# A helical minibinder against a bacterial DNA ligase

The target was a sequence from an ATP-dependent DNA ligase of the Terrabacteria group, possibly a single domain of the enzyme.

Target sequence: MIAKRRDSRYQPGRRCASWVKDKHWNTQEVVIGGWRAGEGGRSSGVGSLLMGIPGPGGLQFAGRVGTGLSERELANLKEMLAPLHTDESPFDVPLPARDAKGITYVKPALVAEVRYSEWTPEGRLRQSSWRGLRPDKKPSEVVRE

The starting design was a 63-residue minibinder with three helices.

Starting sequence: DERLIWIAALAQIGSYIREEAPDDPEARRRFGYERERFAKEFGLDEADFRRELERVMEKRRSQ

A model of the two together, with the target as the first chain:
Amino acid sequence: MIAKRRDSRYQPGRRCASWVKDKHWNTQEVVIGGWRAGEGGRSSGVGSLLMGIPGPGGLQFAGRVGTGLSERELANLKEMLAPLHTDESPFDVPLPARDAKGITYVKPALVAEVRYSEWTPEGRLRQSSWRGLRPDKKPSEVVRE
Amino acid sequence: DERLIWIAALAQIGSYIREEAPDDPEARRRFGYERERFAKEFGLDEADFRRELERVMEKRRSQ
Repeated sequence: MIAKRRDSRYQPGRRCASWVKDKHWNTQEVVIGGWRAGEGGRSSGVGSLLMGIPGPGGLQFAGRVGTGLSERELANLKEMLAPLHTDESPFDVPLPARDAKGITYVKPALVAEVRYSEWTPEGRLRQSSWRGLRPDKKPSEVVRE
Repeated sequence: DERLIWIAALAQIGSYIREEAPDDPEARRRFGYERERFAKEFGLDEADFRRELERVMEKRRSQ
């Protein structure tokens, strides 16, 4: 069953339910560093939340998460994050210009958990989905797992 | 059950503001405003909300 090689890319010809049962998901704790406005039509105005992993110089940007949250949850998060608003980015380096448009940065106080498929070479969480807040965790306790 | 998760998150924000922005009266005022909003939204009276918040904050200090 398990492939001998670690870098098996995919199994050609298996696009049905059998490949679904081999799917593996990981979880990762992240610190919320901001939110990005969404395309119109959303009642909350939030399209996604910016994730980071704490490092020596601030948060290391780990991507955005926009699935796994209802419009009500997004609205609640937007309001809850309002006291943390900051013009000074919590991320350790400037985000790429295309990623910086429409962002409201927040101080890095909240921890959440997301599900994801893999880390990209650029250090982003691929196919991430929100799982919930982790108020039992301090931001300083968050590490890349 | 879910209310407690949101209350605990609000307590985490309050602790952060106290520790990282102790002399920022605007941040404290906005936090107080949002605390009141969430207490009303989740159907807690002021005494219940204050008690639950203090309980969560005490637990964090003992960790």

The site ran along a target helix bearing Arg72, Glu73, Asn76, Glu79, Met80, Pro83 and Leu84, and across neighbouring loops and strands that included Lys107 to Val111 and Leu133 to Lys137. Binder helices 1 and 2 formed the interface. All structures and binding outcomes here came from computation, and none was measured.

Each variant was built on the best design so far, called the template, and compared with it.

## Helix 1 and the start of helix 2

The edit Q12M left predicted binding about the same. Binder Gln12, in helix 1, had packed against target Leu110 and Pro135 and hydrogen-bonded to the Lys137 backbone. Methionine gave up that bond but also reached target Val111, Leu133 and Arg134. The added packing may have offset the polar loss, and the starting design remained the template.

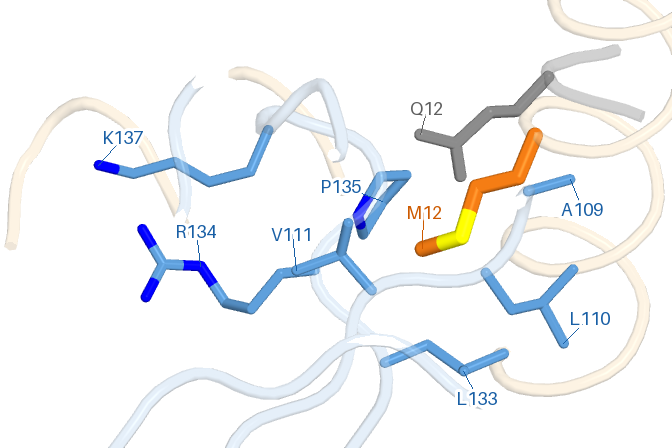
Q12M near target Leu110, Pro135 and Lys137, with the old side chain gray, the new one orange and target residues blue. Only one of the repeated predictions is pictured each time, with dashes for its possible hydrogen bonds; the text goes by what most predictions agree on, which may be fewer bonds.

W6F was likewise expected to make little difference. Binder Trp6, in helix 1, had rested on target Asn76, Leu77, Met80 and Leu133, whereas phenylalanine kept only Asn76 and Met80. The extra reach of the larger ring apparently contributed little. The edit was not kept.

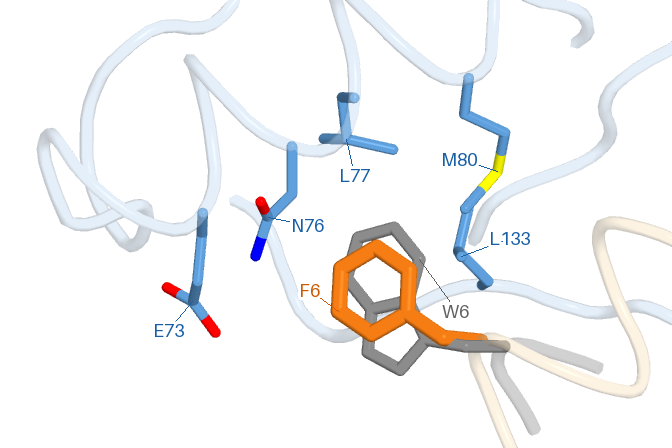
W6F beside target Asn76, Leu77, Met80 and Leu133.

With A27P, predicted binding was essentially unchanged. Binder Ala27, in helix 2, had only grazed target Pro83, and proline made no lasting contact. Binder Glu20 gained a salt bridge to target Lys107 while binder Arg37 lost one to target Glu79, a trade that may have evened out. The template stayed as it was.

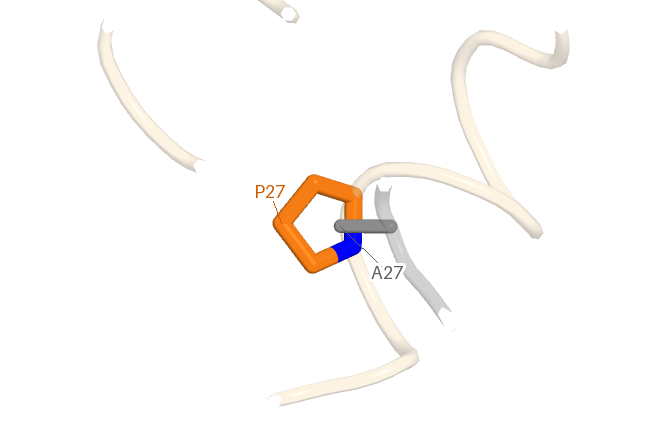
A27P, with the old binder laid onto the new pose and no target residue near enough to draw.

## Around target Leu133 and Pro135

R60T made predicted binding much stronger. Binder Arg60, in helix 3, had brushed target Pro135 and Asp136; threonine made no steady contact, and binder Trp6 picked up target Glu73. These small changes did not account for so large a gain, though removing a long side chain may have eased crowding beside the target loop. This variant became the template.

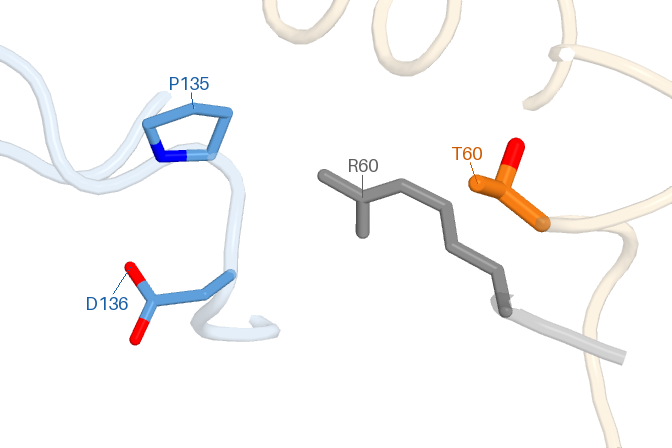
R60T near target Pro135 and Asp136.

I5F was expected to hurt. Binder Ile5, in helix 1, had packed on target Pro135, but phenylalanine lay against Leu69, Glu73, Leu77 and Leu133. The pose shifted, and binder Trp6 lost its contacts with those same Glu73, Leu77 and Leu133 side chains. The new ring seemed to take over its neighbour's surface while abandoning its own, and the edit was dropped.

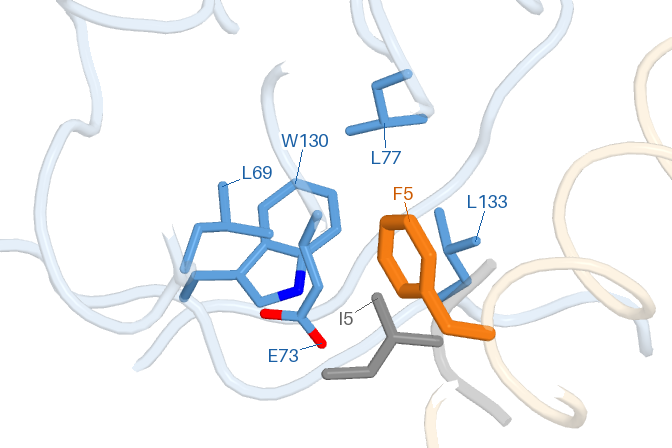
I5F among target Leu69, Glu73, Leu77 and Leu133, with the old binder laid onto the new pose.

Predicted binding was stronger with W6M. Binder Met6 kept target Asn76 and Met80 while releasing Glu73, Leu77 and Leu133. Phenylalanine had touched the same residues without benefit on the earlier template, so the contacts alone did not explain the gain. A flexible, unbranched side chain may have fitted against the target helix more easily than a rigid ring. The template now carried W6M and R60T.

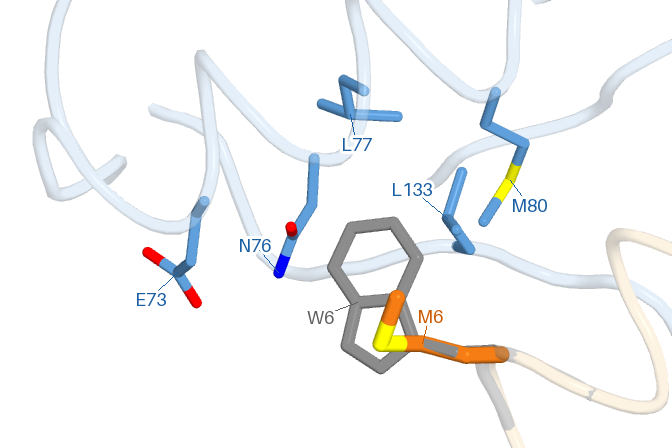
W6M beside target Asn76, Leu77, Met80 and Leu133.

## The hydrophobic centre and its charged rim

Combining Q12M with E34K gave much weaker predicted binding. Binder Met12 again traded the Lys137 backbone bond for wider packing. In helix 2, binder Glu34 had packed on target Glu79 and Pro83 despite the like charge of Glu79; lysine formed a salt bridge and a backbone hydrogen bond with that glutamate. However, binder Ile5 left target Pro135, and binder Phe38 left target Asn76 and Glu79. The earlier neutrality of Q12M cast suspicion on E34K, but the template had since changed. Neither edit was kept.

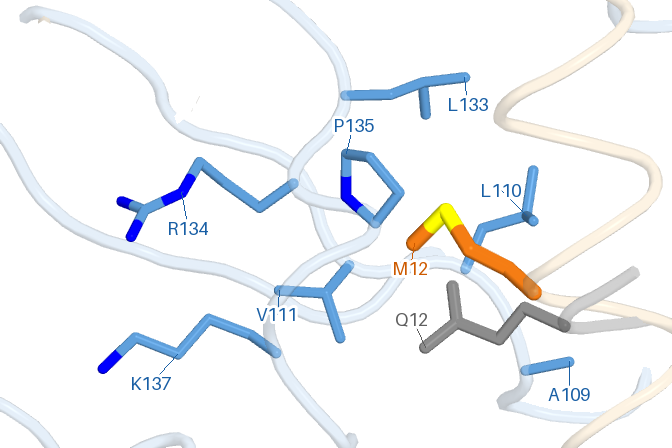
The Q12M edit of this pair, near target Leu110, Val111, Leu133 and Pro135.

Together, A9L and D23G were expected to hurt badly, and were discarded. Binder Ala9, in helix 1, had packed on target Met80, while binder Asp23 sat in a loop with no steady target contact. The variant could not be placed with confidence. Leucine may have overfilled a tight space, or glycine may have loosened the loop; the two effects could not be separated.

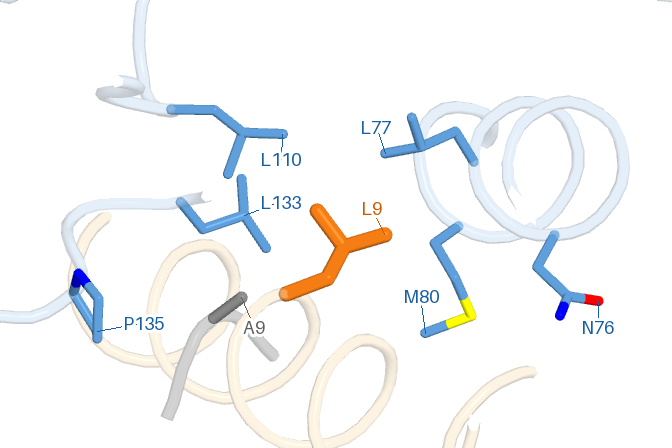
The A9L edit of this pair, near target Leu77, Met80, Leu110 and Leu133.

Predicted binding also became far weaker with Y16W and E41K, so the template stood. Binder Tyr16, in helix 1, had lain along target Lys107, Pro108 and Ala109, and binder Glu41, in helix 2, had formed a salt bridge with target Arg72. No reliable pose emerged. A bulkier ring against the loop, a positive charge facing arginine, or both could have been responsible.

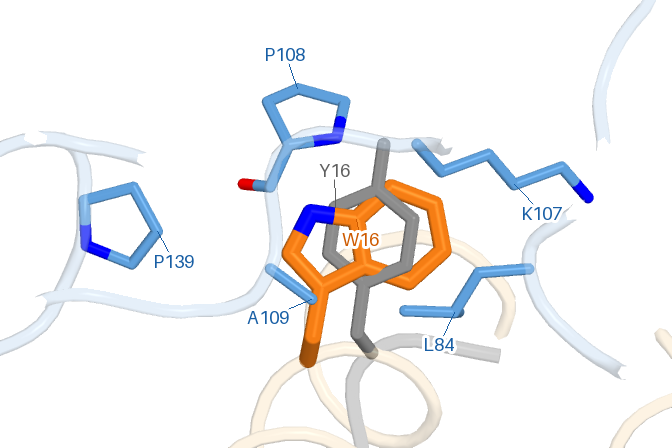
The Y16W edit of this pair, beside target Lys107, Pro108 and Ala109.

E34D alone made predicted binding much weaker and was rejected. Aspartate kept the charge of binder Glu34 but was one methylene shorter, and the pose became uncertain. The longer side chain may have been needed to pack on target Glu79 and Pro83, and aspartate is also less favourable in a helix. A chemically conservative edit was not necessarily a mild one.

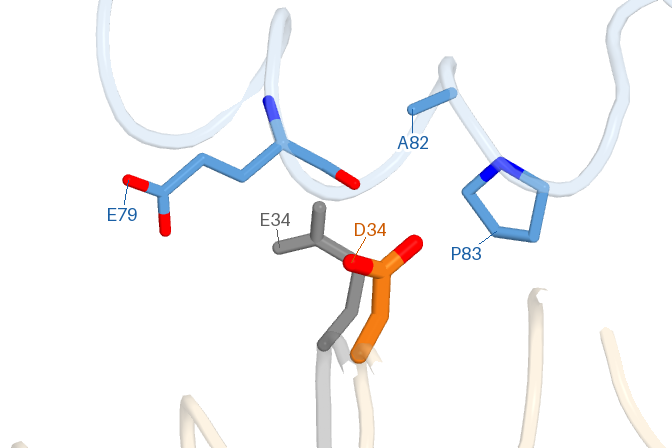
E34D near target Glu79, Ala82 and Pro83.

## The flanks at target Pro135 and Arg72

T60Y was expected to hurt greatly. Where binder Thr60 had stayed clear, tyrosine packed on target Pro135 and Asp136. Meanwhile binder Ile5 lost Pro135, and binder Gln12 lost its bond to the target Lys137 backbone. Taken with the arginine result, this suggested that bulk at position 60 interfered with the seating of helix 1. Threonine was retained.

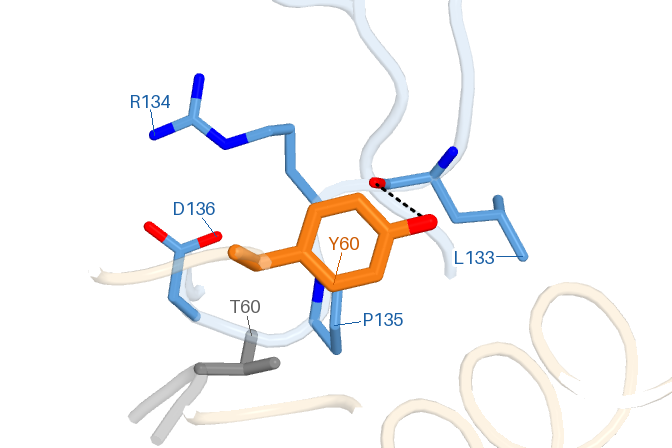
T60Y beside target Pro135 and Asp136, with the old binder laid onto the new pose.

With E41T, predicted binding was far weaker. The salt bridge from binder Glu41 to target Arg72 disappeared, and threonine supplied no replacement. The pose moved: binder Ile5, Gln12 and Phe31 lost their respective holds on target Pro135, the Lys137 backbone and Pro83. The charge pair may have helped orient the whole binder, which would also fit the variant containing E41K. Glutamate stayed.

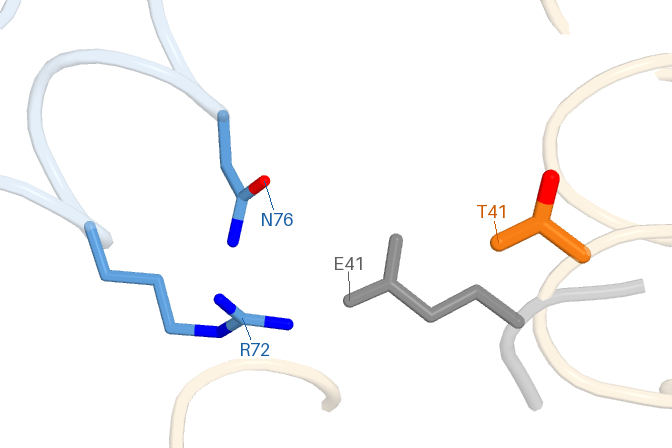
E41T near target Arg72 and Asn76.

The pair M6F and R30Q was expected to do considerable harm and was not adopted. Binder Phe6 added target Glu73 to the contacts methionine had made. In helix 2, binder Arg30 had packed on target Pro83, and glutamine reached Ala82 as well. Despite these additions, binder Ile5 and Phe31 lost their target prolines, and the hydrogen bond of binder Gln12 moved from the target Lys137 backbone to that of Val111.

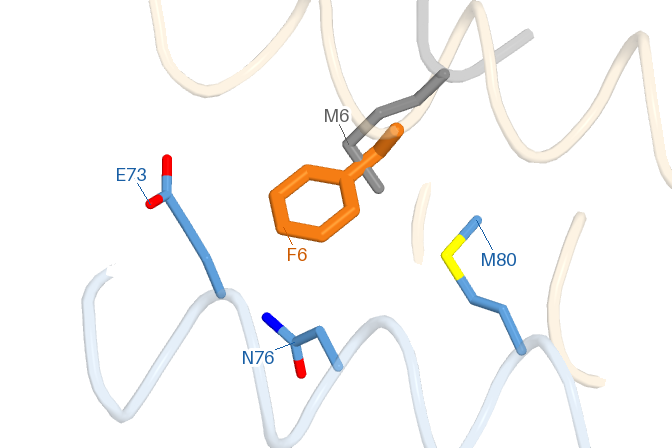
The M6F edit of this pair, beside target Glu73, Asn76 and Met80.

M6F with A8S also gave much weaker predicted binding, leaving the template unchanged. Binder Phe6 touched target Asn76 and Met80, as methionine had. Binder Ala8, in helix 1, had packed on target Pro135; serine added Leu133 but brought a polar hydroxyl to a greasy surface. Binder Ile5 again lost Pro135, and Gln12 again switched to target Val111. Phenylalanine was common to both pairs and thus suspect, although neither isolated it.

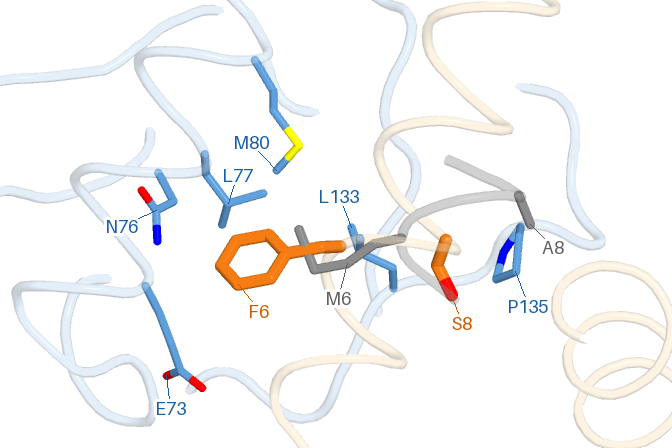
M6F and A8S near target Asn76, Met80, Leu133 and Pro135.

## Helix 2 against target Glu79 and Pro83

R30T together with E34Q was expected to hurt. Binder Thr30 packed on target Ala82 as well as Pro83. Binder Gln34 removed the like-charge pairing and hydrogen-bonded to the target Glu79 backbone, and binder Arg37 gained a salt bridge to Glu79. Yet binder Ala9 lost target Met80, and binder Phe38 lost target Asn76. Better-looking electrostatics evidently did not compensate, and the pair was set aside.

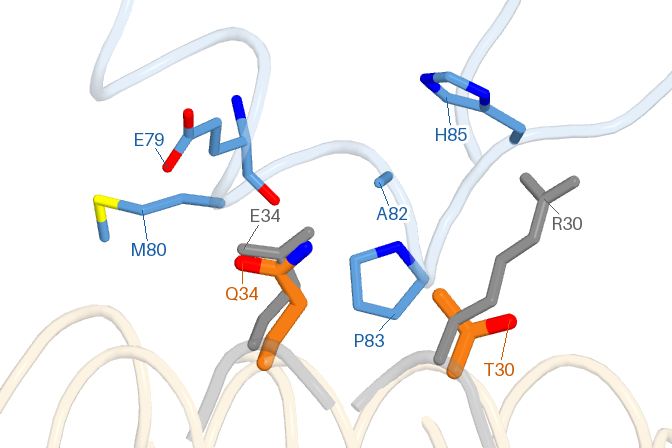
R30T and E34Q beside target Glu79, Ala82 and Pro83.

Pairing E26R with R30T made predicted binding stronger. Binder Glu26, in helix 2, had made no steady contact, and arginine only skimmed target His85. Binder Thr30 again covered target Ala82 and Pro83, and the Arg37 bridge to target Glu79 appeared, though binder Ala9 and Gln12 lost target Met80 and Leu110, respectively. A compact threonine may have suited this shallow surface, but neither edit was tested alone. The contrast with the preceding variant hinted that E34Q had been costly. Both E26R and R30T entered the template.

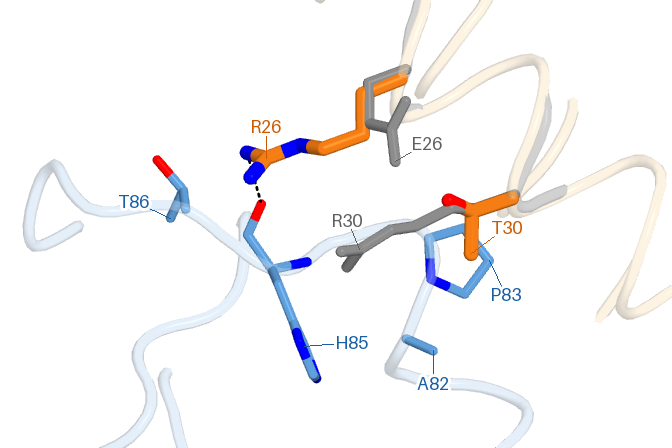
E26R and R30T near target Ala82, Pro83 and His85.

Predicted binding was much weaker with A27G and E34K. Binder Gly27 grazed target Pro83 just as alanine had. Binder Lys34 formed a salt bridge with target Glu79 but lacked the Pro83 packing of glutamate. That loss, or glycine destabilizing helix 2, may have outweighed the charge pairing. Neither edit was carried forward.

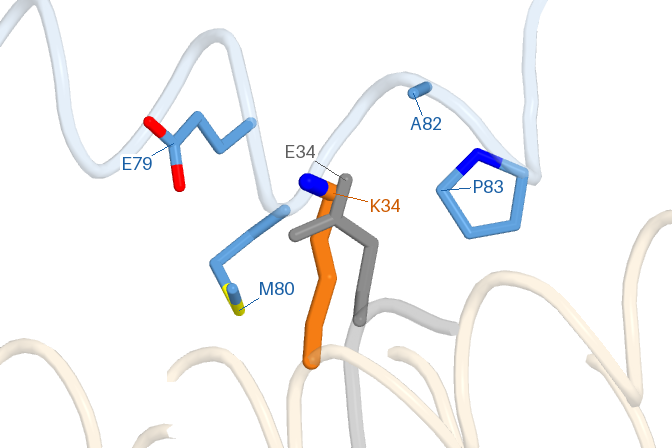
The E34K edit of this pair, beside target Glu79 and Pro83.

## What the target asked of a binder

The best design carried W6M, E26R, R30T and R60T. Its predicted binding was much stronger than that of the start, and its interface was modelled with confidence.

Final sequence: DERLIMIAALAQIGSYIREEAPDDPRARRTFGYERERFAKEFGLDEADFRRELERVMEKTRSQ

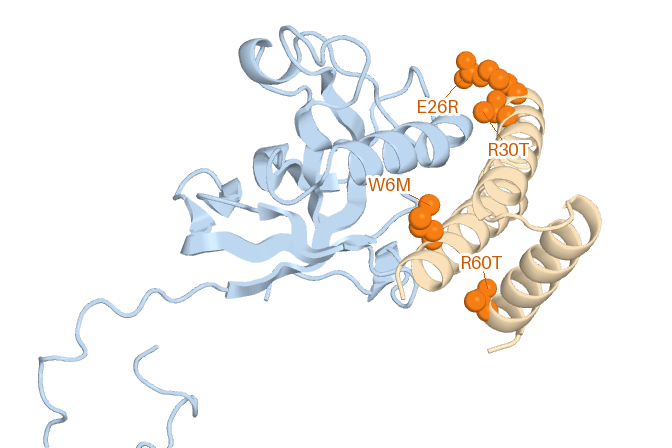
The final complex, with the target pale blue, the binder pale orange and side chains that differ from the start as orange spheres.

In helix 1, the predictions favoured modestly sized nonpolar side chains: binder Ile5 and Ala8 on target Pro135, flexible Met6 on Asn76, and Leu10 and Ile13 on Met80. Binder Gln12 bonded to the target Lys137 backbone, while Tyr16 and Asp24 engaged the Lys107 loop. Loss of the Ile5 contact with Pro135 recurred among variants with weaker predicted binding.

In helix 2, they favoured binder Thr30, accompanied by Arg26, and the aromatic Phe31 at target Pro83, with Phe38 on target Asn76, Glu79 and Met80. Binder Arg37 supplied the positive partner for Glu79. Glutamate was preferred at binder position 34 despite its charge, since every variant replacing it fared worse. It was also preferred at position 41, although its bridge to target Arg72 was not evident in the final model, where binder Glu2 paired with that arginine.

The predictions argued against bulk at binder position 60, against aromatic rings at position 5 and probably 6, and against adding a contact or salt bridge at the expense of the packing that seated both helices.